Antibody recognition of an Fe-S oxidoreductase from Bacillaceae

The target, an Fe-S oxidoreductase from Bacillaceae or one domain of it: MIIEMDEESKKWIVSKGDQVTIKNLDVKACCAPGVQELIALPGKPKTLNHYSQITSDQVSFYIHKNVRKKGKVILTLSGIPFLKSLSVKLQ

The starting antibody Fv, with heavy (H:) and light (L:) chains each numbered sequentially: VH: EVQLVESGGGLVQPGGSLRLSCATSGYTFESTRIHWMRQAPGKGLEWVAGIKPKDGEPSHNQRFMDRFTISVDKSTSTAYMQMNSLRAEDTAVYYCARWTLIITYDSSTVDYVWGQGTLVTVSS VL: DIQMTQSPSSLSASVGDRVTITCRASQDIINDLNWYQQKPGKAPKLLIYYANNLQSGVPSRFSGSGSGTDYTLTISSLQPEDFATYYCQQSYNYPWTFGQGTKVEIK

Predicted starting complex, target first:
């Protein structure tokens, strides 16, 4: 598992408490076979035992165990100045 | 591998214009900012502008924003900087660069790629 | 804009010397500081990111320290290939700004 992020995403994550949860998007009819749609949320997950943890510098990532480990996860910051969120792409 | 290649530099008279290009390859163009830096001969480094291709939203150093504008073309994965009303003090090597933090289970590292630079010379 | 004041502007040192370069920001930049090495005719090379993290492939004789407004690059035992110009740079706020540079020369 490789996580890539830009400088703005890292700064935003730090401002929100240094923790990110990455998991599959809970939508019924999401994707083509073999494609994962991911969501990234600030904070710890409620069920830690379902997640693998990676800690780097100042940030802890909680990655759901059902996320494909061969992929590269790309995080970018999206939205307007007071309504920012992390955008996630799996490659 | 990640590559950034600048082009479009050259000799121009004061008051003239140039358009610099930063052709990129080896990564997802939309996902990270591309930054333009410059360095006058024998001088230090100066940040000029940056743009996130996904949103098309530039950030400019106020010293240049009335004369220099940046843009992207997603279909060719290329960033541009249009430089107008050039002055002798704009003579510099211009670099494009991309900064990305890469995190794995056993390490974190920065993938910080600069192009080779393109020389702009403004002289009469 | 955040002003970056780097000192000294130049220094002369011998191989094996301990070299210390300082960088002061005009406001707290919360460790969002990079150190670069540049040799003539080359693009800058990242040495240290986020104040104290050593970039991959950079020798362990380079280290960064500091917090708040005051940051330091240290070369514990200067080598012949370390004669270059060094820059600090903040990436906390736009515009990104660089120190004026420190030229390290052979004595």
């Amino acid at each position: 598992m490789i996580i890539e992020m830009d400088e703005e995403s890292k700064k935003w994550i730090v401002s929100k408490g240094d923790q990110v949860t990455i998991k599959n998007l809970d939508v019924k009819a999401c994707c083509a076979p073999g494609v994962q749609e991911l969501i990234a949320l600030p904070g710890k997950p409620k069920t830690l035992n379902h997640y693998s943890q990676i800690t780097s510098d100042q940030v802890s990532f909680y990655i759901h165990k059902n996320v494909r480990k061969k992929g590269k996860v790309i995080l970018t910051l999206s939205g307007i100045p007071f309504l920012k969120s992390l955008s996630v792409k799996l490659q | 591998e990640v590559q950034l290649v600048e082009s479009g530099g050259g000799l121009v008279q004061p008051g003239g214009s140039l358009r610099l290009s930063c052709a990129t390859s080896g990564y997802t163009f939309e996902s990270t900012r591309i930054h333009w830096m410059r360095q006058a001969p024998g001088k230090g480094l100066e940040w000029v502008a940056g743009i996130k291709p996904k949103d098309g939203e530039p950030s400019h150093n106020q010293r240049f924003m009335d004369r220099f504008t940046i843009s992207v073309d997603k279909s060719t994965s290329t960033a541009y900087m249009q430089m107008n009303s050039l002055r002798a003090e704009d003579t510099a090597v211009y670099y494009c660069a991309r900064w990305t933090l890469i995190i794995t289970y056993d390490s974190s590292t920065v993938d910080y790629v600069w192009g080779q630079g393109t020389l702009v010379t403004v002289s009469s | 804009d955040i002003q970056m004041t780097q000192s000294p502007s130049s220094l002369s040192a011998s191989v094996g010397d301990r070299v210390t370069i300082t960088c002061r920001a005009s406001q707290d930049i919360i460790n969002d500081l990079n150190w670069y090495q540049q040799k003539p005719g080359k693009a800058p090379k990242l040495l240290i990111y986020y104040a104290n993290n050593l970039q991959s492939g950079v020798p362990s004789r380079f280290s960064g320290s500091g917090s708040g407004t005051d940051y330091t690059l240290t070369i514990s035992s200067l080598q012949p290939e370390d004669f270059a110009t060094y820059y600090c740079q903040q990436s906390y706020n736009y515009p990104w700004t660089f120190g004026q540079g420190t030229k390290v020369e052979i004595k």

All structures and effects described here are a model's predictions, plausible but never verified by measurement.

The first design combined H:L101->V, H:I102->R and H:I103->A in CDR-H3 with the framework edit L:Y49->L. Predicted binding was weaker than at the start. H:L101 and H:I103 had made backbone hydrogen bonds to the target's M5 and I3, with their side chains against M5, K10, S56 and F61. Smaller side chains may have filled this space poorly, but the variant had no reliable pose to test that idea.

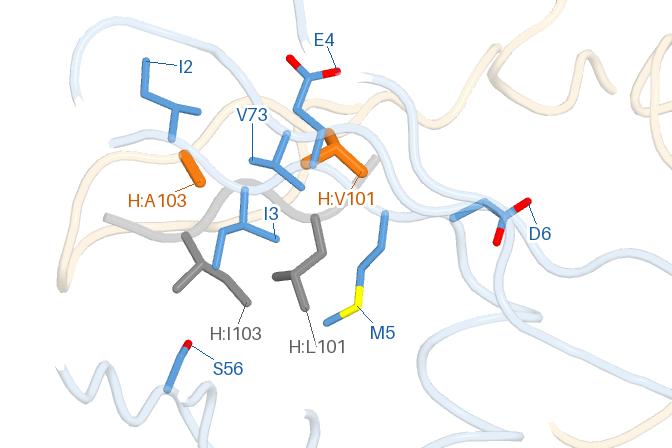
H:I103->A and H:L101->V overlaid on the earlier pose near target I3, M5 and S56, with old side chains gray, new ones orange and target residues blue. Only one of the repeated predictions is pictured each time, with dashes for its possible hydrogen bonds; some don't hold up in repeat predictions, and the text doesn't count them.

The starting design next received H:R33->Y in CDR-H1 and L:Y50->R in CDR-L2, which were predicted to diminish binding. No dependable complex emerged. Tyrosine could not replace the salt bridge from H:R33 to target E8, and arginine might have been repelled by target K10, against which L:Y50 had rested.

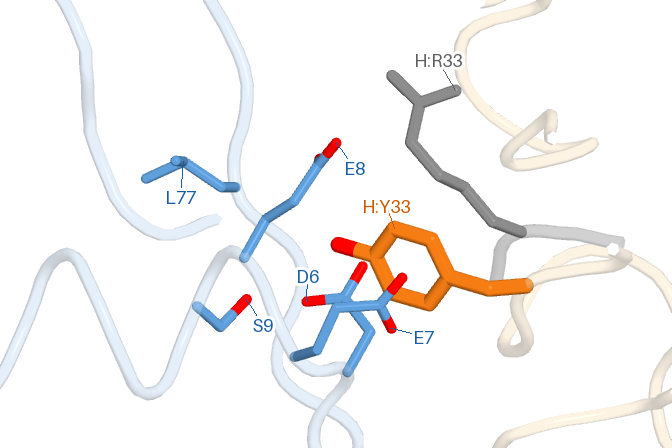
H:R33->Y overlaid on the earlier pose, beside target D6, E7 and E8.

With H:R98->E and H:L101->F, the modelled interaction got weaker, and the pose was again uncertain. H:R98 had formed a salt bridge with target E4, so glutamate probably turned attraction into repulsion. The effect of the bulkier phenylalanine could not be separated from this.

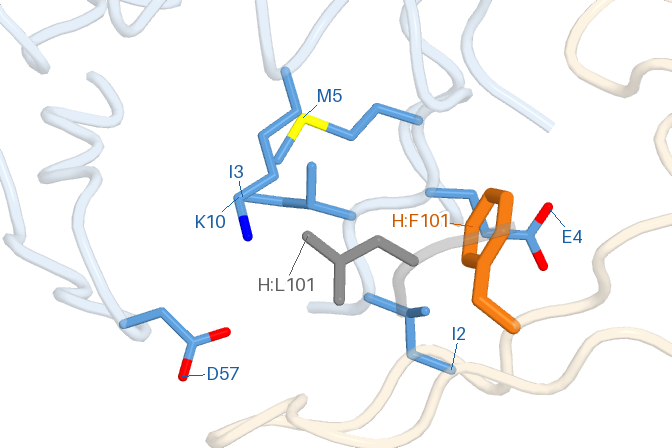
H:L101->F overlaid on the earlier pose, near target M5, K10 and D57.

H:S107->G in CDR-H3 and L:N53->R in CDR-L2 made a better predicted binder. The asparagine had only grazed D57 in a target loop, whereas the longer, positive arginine formed a salt bridge with it. The glycine merely brushed target S56, and H:H35 and L:W96 lost contact with target E7. The new charge pair was the likeliest benefit, and this became the best design so far.

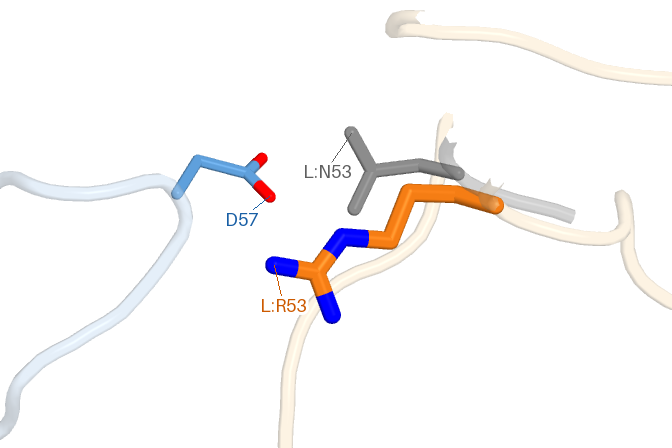
L:N53->R beside target D57.

Adding H:S31->T in CDR-H1 and H:D55->Y in CDR-H2 lowered predicted affinity. Threonine settled against target I74 and T76, which serine had scarcely reached, and its backbone hydrogen-bonded to T76. Tyrosine, replacing an aspartate with no steady partner, lay against target S78 and hydrogen-bonded to S87. These added contacts did not explain the decline, and neither edit was kept.

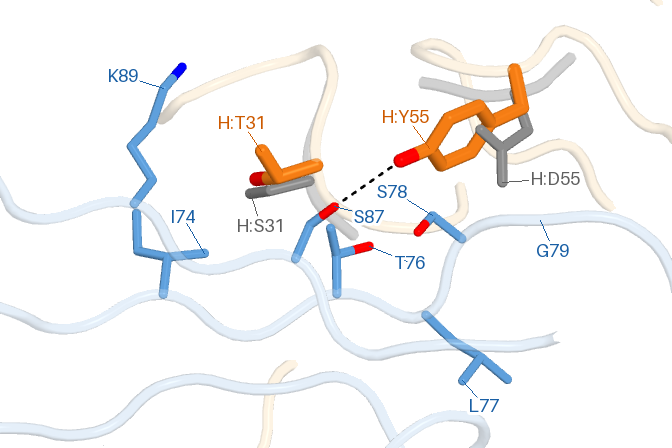
H:S31->T and H:D55->Y near target I74, T76, S78 and S87.

The pair H:I103->T and L:Y50->L gave a poorer predicted binder, with no trustworthy pose. Isoleucine had lain against target S56 and F61, and a smaller, polar threonine plausibly suited the F61 ring less well. The leucine removed an aromatic side chain that had lightly touched target K10, D57 and Q58.

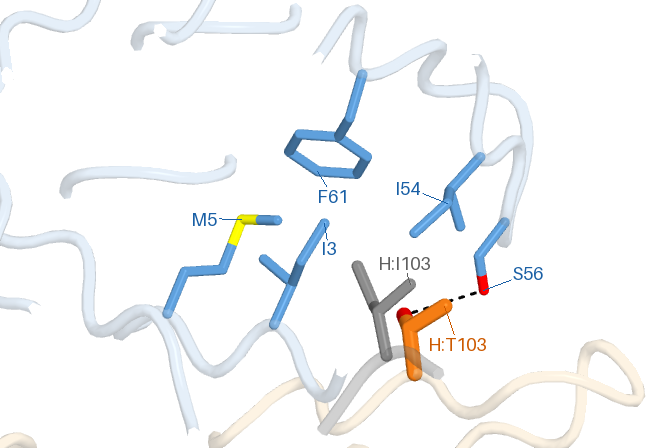
H:I103->T among target I3, S56 and F61.

Predicted binding was also weaker with H:S31->I and H:I103->L. The new isoleucine nestled against target M5, I74 and T76. Leucine preserved the backbone bond to I3 and the contact with F61 but lost S56, while H:R33, H:K54 and H:I102 also gave up contacts. Side-chain shape at H:103 may therefore have mattered as well as hydrophobicity, although H:31 had changed too.

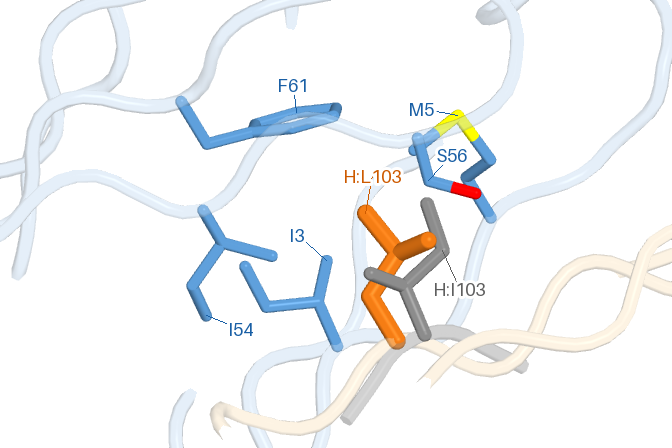
H:I103->L beside target I3, S56 and F61.

H:T28->I in CDR-H1 and L:I30->S in CDR-L1 were predicted to boost binding. Threonine had by now only a faint hold on the target's strand residues I74, K89 and Q91. The more hydrophobic isoleucine lay against I74 and Q91, and nearby H:E30 gained a salt bridge to K89. L:30 had no steady contact before or after, suggesting that the heavy-chain edit mattered more. Both were carried forward.

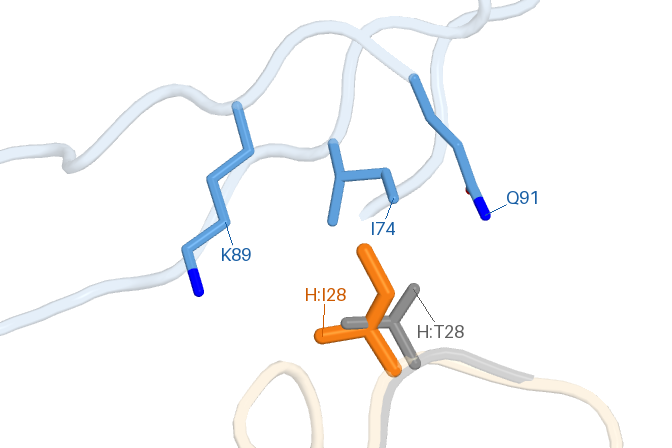
H:T28->I beside target I74, K89 and Q91.

After H:K52->N in CDR-H2 and H:W99->E in CDR-H3, predicted affinity was far lower, and the antibody could not be placed reliably. The lysine had formed salt bridges with target D6 and E8, and the tryptophan had covered E7. Exchanging that ring for a carboxylate beside an acidic patch, while removing a positive charge, was a likely source of repulsion.

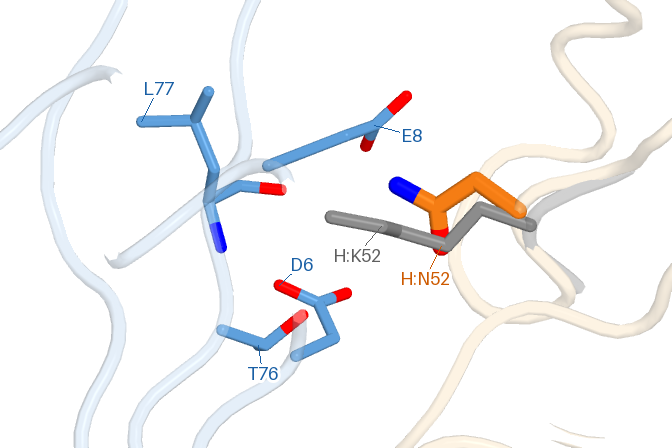
H:K52->N overlaid on the earlier pose, near target D6, E8 and L77.

The modelled interaction got stronger with L:S91->T and L:W96->R, both in CDR-L3. Threonine kept the backbone hydrogen bond to target K11 and added a hydrogen bond to E7. Where tryptophan had simply leaned on E7, arginine formed a salt bridge. Satisfying this helix glutamate apparently outweighed the arginine's closeness to the positive K11, and the design became the best so far.

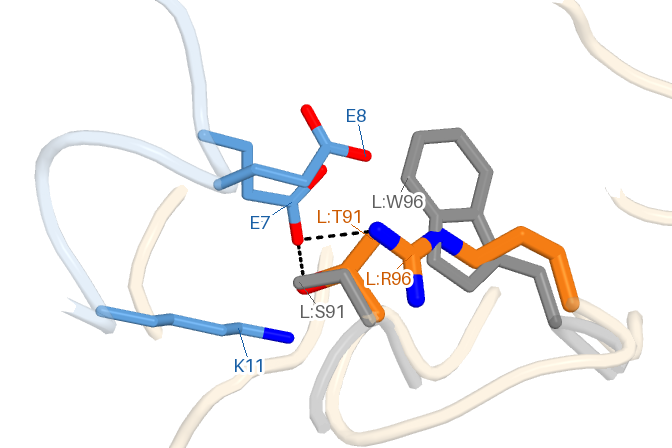
L:S91->T and L:W96->R beside target E7, E8 and K11.

H:S108->R together with L:Y50->R was predicted to diminish binding greatly, and no credible pose remained. The small serine had hydrogen-bonded to target S56 and D57, and the tyrosine to K10. Long arginines may have crowded this region, with the one at L:50 also facing the positive charge of K10.

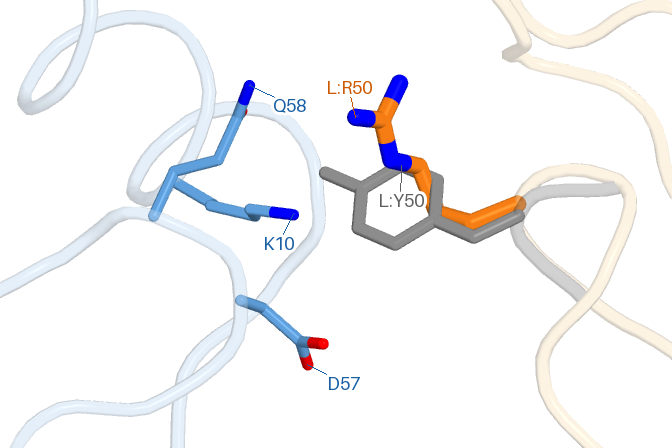
L:Y50->R overlaid on the earlier pose, near target K10, D57 and Q58.

A design carrying H:I28->Y, H:Y105->E, L:D32->Y and L:Y92->D had higher predicted affinity. Target K11 gained attention from the light chain: L:Y32 lay against it, where aspartate had hardly made contact, and L:D92 added a salt bridge to the existing backbone bond. H:Y28 held target I74 and K89 but not Q91, H:E105 still touched I54, and H:E30 lost its salt bridge. The fit around K11 was a plausible cause, though no edit was isolated. All were retained.

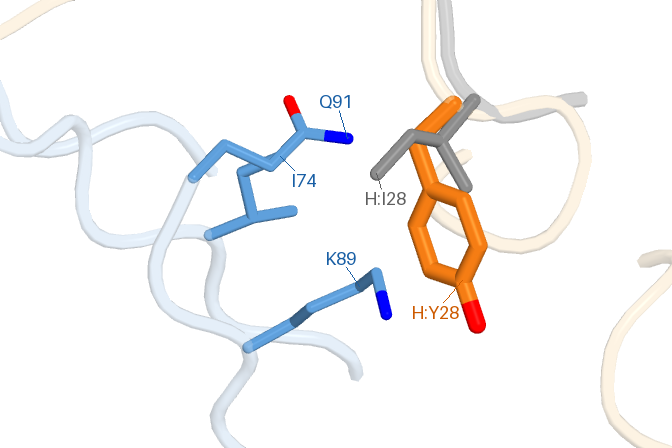
H:I28->Y near target I74, K89 and Q91.

H:I102->H and L:R53->H left predicted binding essentially unchanged. The heavy-chain histidine met target I2 and E4 more closely than isoleucine had, and hydrogen-bonded to E4. The light-chain histidine traded the D57 salt bridge for a hydrogen bond but removed a positive charge near target K10. Gains and losses may have cancelled, and the best design so far stood.

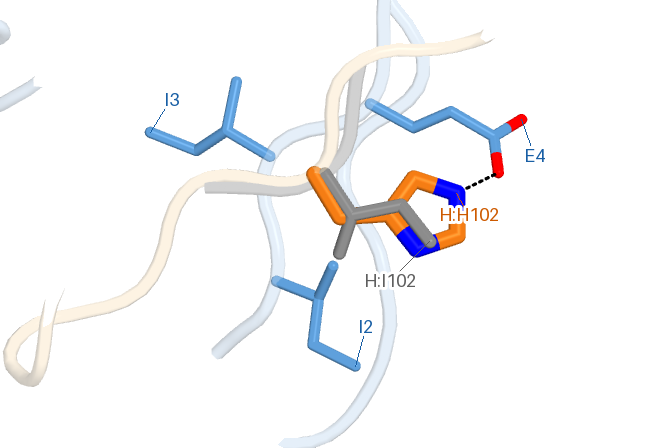
H:I102->H beside target I2, I3 and E4.

Predicted binding was stronger with H:K52->L and H:T100->V. Leucine gave up the lysine's salt bridges to target D6 and E8 and rested on the strand residues T76 and S78. H:R33 shifted its salt bridge from E8 to D6 and took over the hydrogen bond to the L77 backbone. Valine touched target E4 as threonine had, and L:D92 lost its salt bridge. The charge at H:52 was thus dispensable here, perhaps because H:R33 covered for it. This became the best design so far.

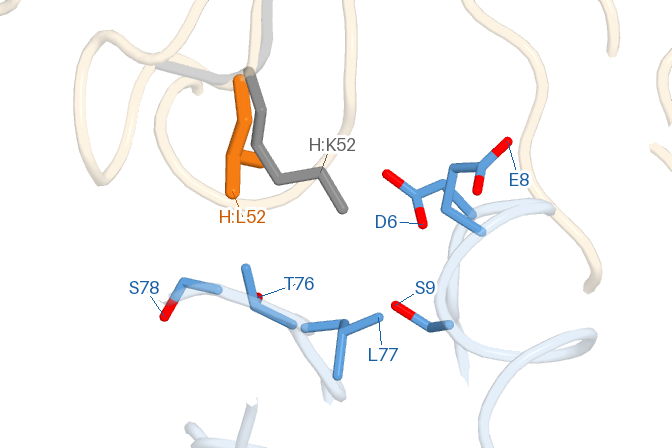
H:K52->L among target D6, E8, T76 and S78.

H:L101->F with L:Y50->K produced a poorer predicted binder. Phenylalanine kept the backbone bond to target M5, but its side chain left M5 and D57 for D6 and E7, and H:R33 lost hydrogen bonds to D6 and L77. Lysine abandoned the tyrosine's hold on target Q58 and sat near the like-charged K10. Either the bulk or the repulsion could have been responsible.

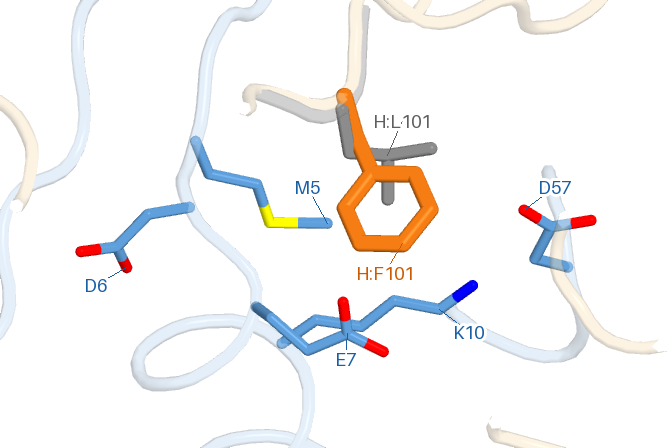
H:L101->F near target M5, D6, E7 and K10.

With H:Y28->I and H:I102->V, predicted affinity stayed about the same. Isoleucine reached target I74, K89 and Q91, where tyrosine had been resting on K89 alone, and valine preserved the contact with E4. H:E30 regained its salt bridge, while H:R33 lost hydrogen bonds to D6 and L77. The exchanges seemed to balance, and the edits were not kept.

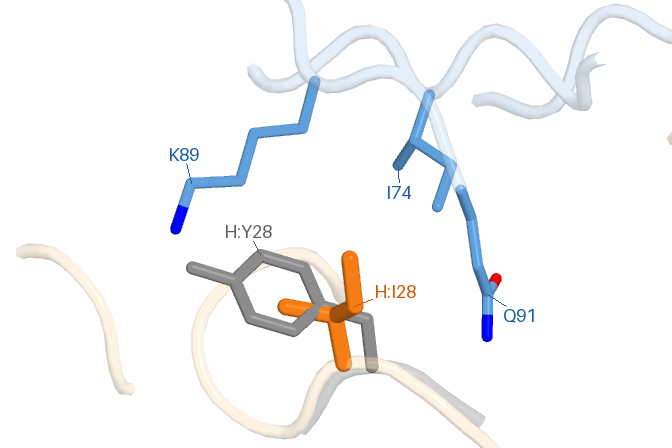
H:Y28->I beside target I74, K89 and Q91.

The best design overall was the one that introduced H:K52->L and H:T100->V. It also carried H:T28->Y, H:Y105->E, H:S107->G, L:I30->S, L:D32->Y, L:N53->R, L:S91->T, L:Y92->D and L:W96->R, and it was a far better predicted binder than the start.

Its sequence was: VH: EVQLVESGGGLVQPGGSLRLSCATSGYYFESTRIHWMRQAPGKGLEWVAGILPKDGEPSHNQRFMDRFTISVDKSTSTAYMQMNSLRAEDTAVYYCARWVLIITEDGSTVDYVWGQGTLVTVSS VL: DIQMTQSPSSLSASVGDRVTITCRASQDISNYLNWYQQKPGKAPKLLIYYANRLQSGVPSRFSGSGSGTDYTLTISSLQPEDFATYYCQQTDNYPRTFGQGTKVEIK

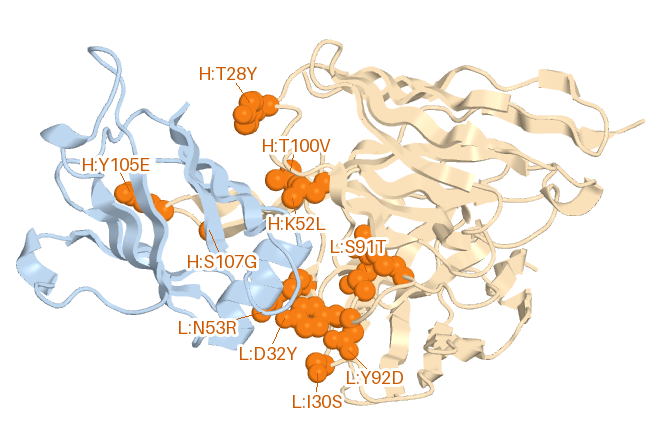
The whole final complex, with the target pale blue, the binder pale orange and side chains that differ from the start as orange spheres.

For this target, the predictions favored a CDR-H3 whose backbone paired with target I3 and M5, with leucine at H:101 and isoleucine at H:103 against M5 and F61. They favored arginines at H:98, H:33, L:96 and L:53, facing target E4, D6, E7 and D57 respectively, and tryptophan at H:99 over D6 and E7. Target K11 was well served by tyrosine at L:32 and backbone bonds from L:91 and L:92. The strand surface bearing I74, T76, S78 and K89 suited leucine at H:52 and isoleucine or tyrosine at H:28, while H:102 tolerated isoleucine, valine or histidine.

The predictions disfavored acidic residues at H:98 and H:99, a bulky residue at H:108, larger residues at H:31, and every replacement tried at H:101, H:103 and L:50, where a positive charge would face target K10. Because edits always came in groups, these preferences remained inferences, and extra contacts alone did not ensure stronger predicted binding.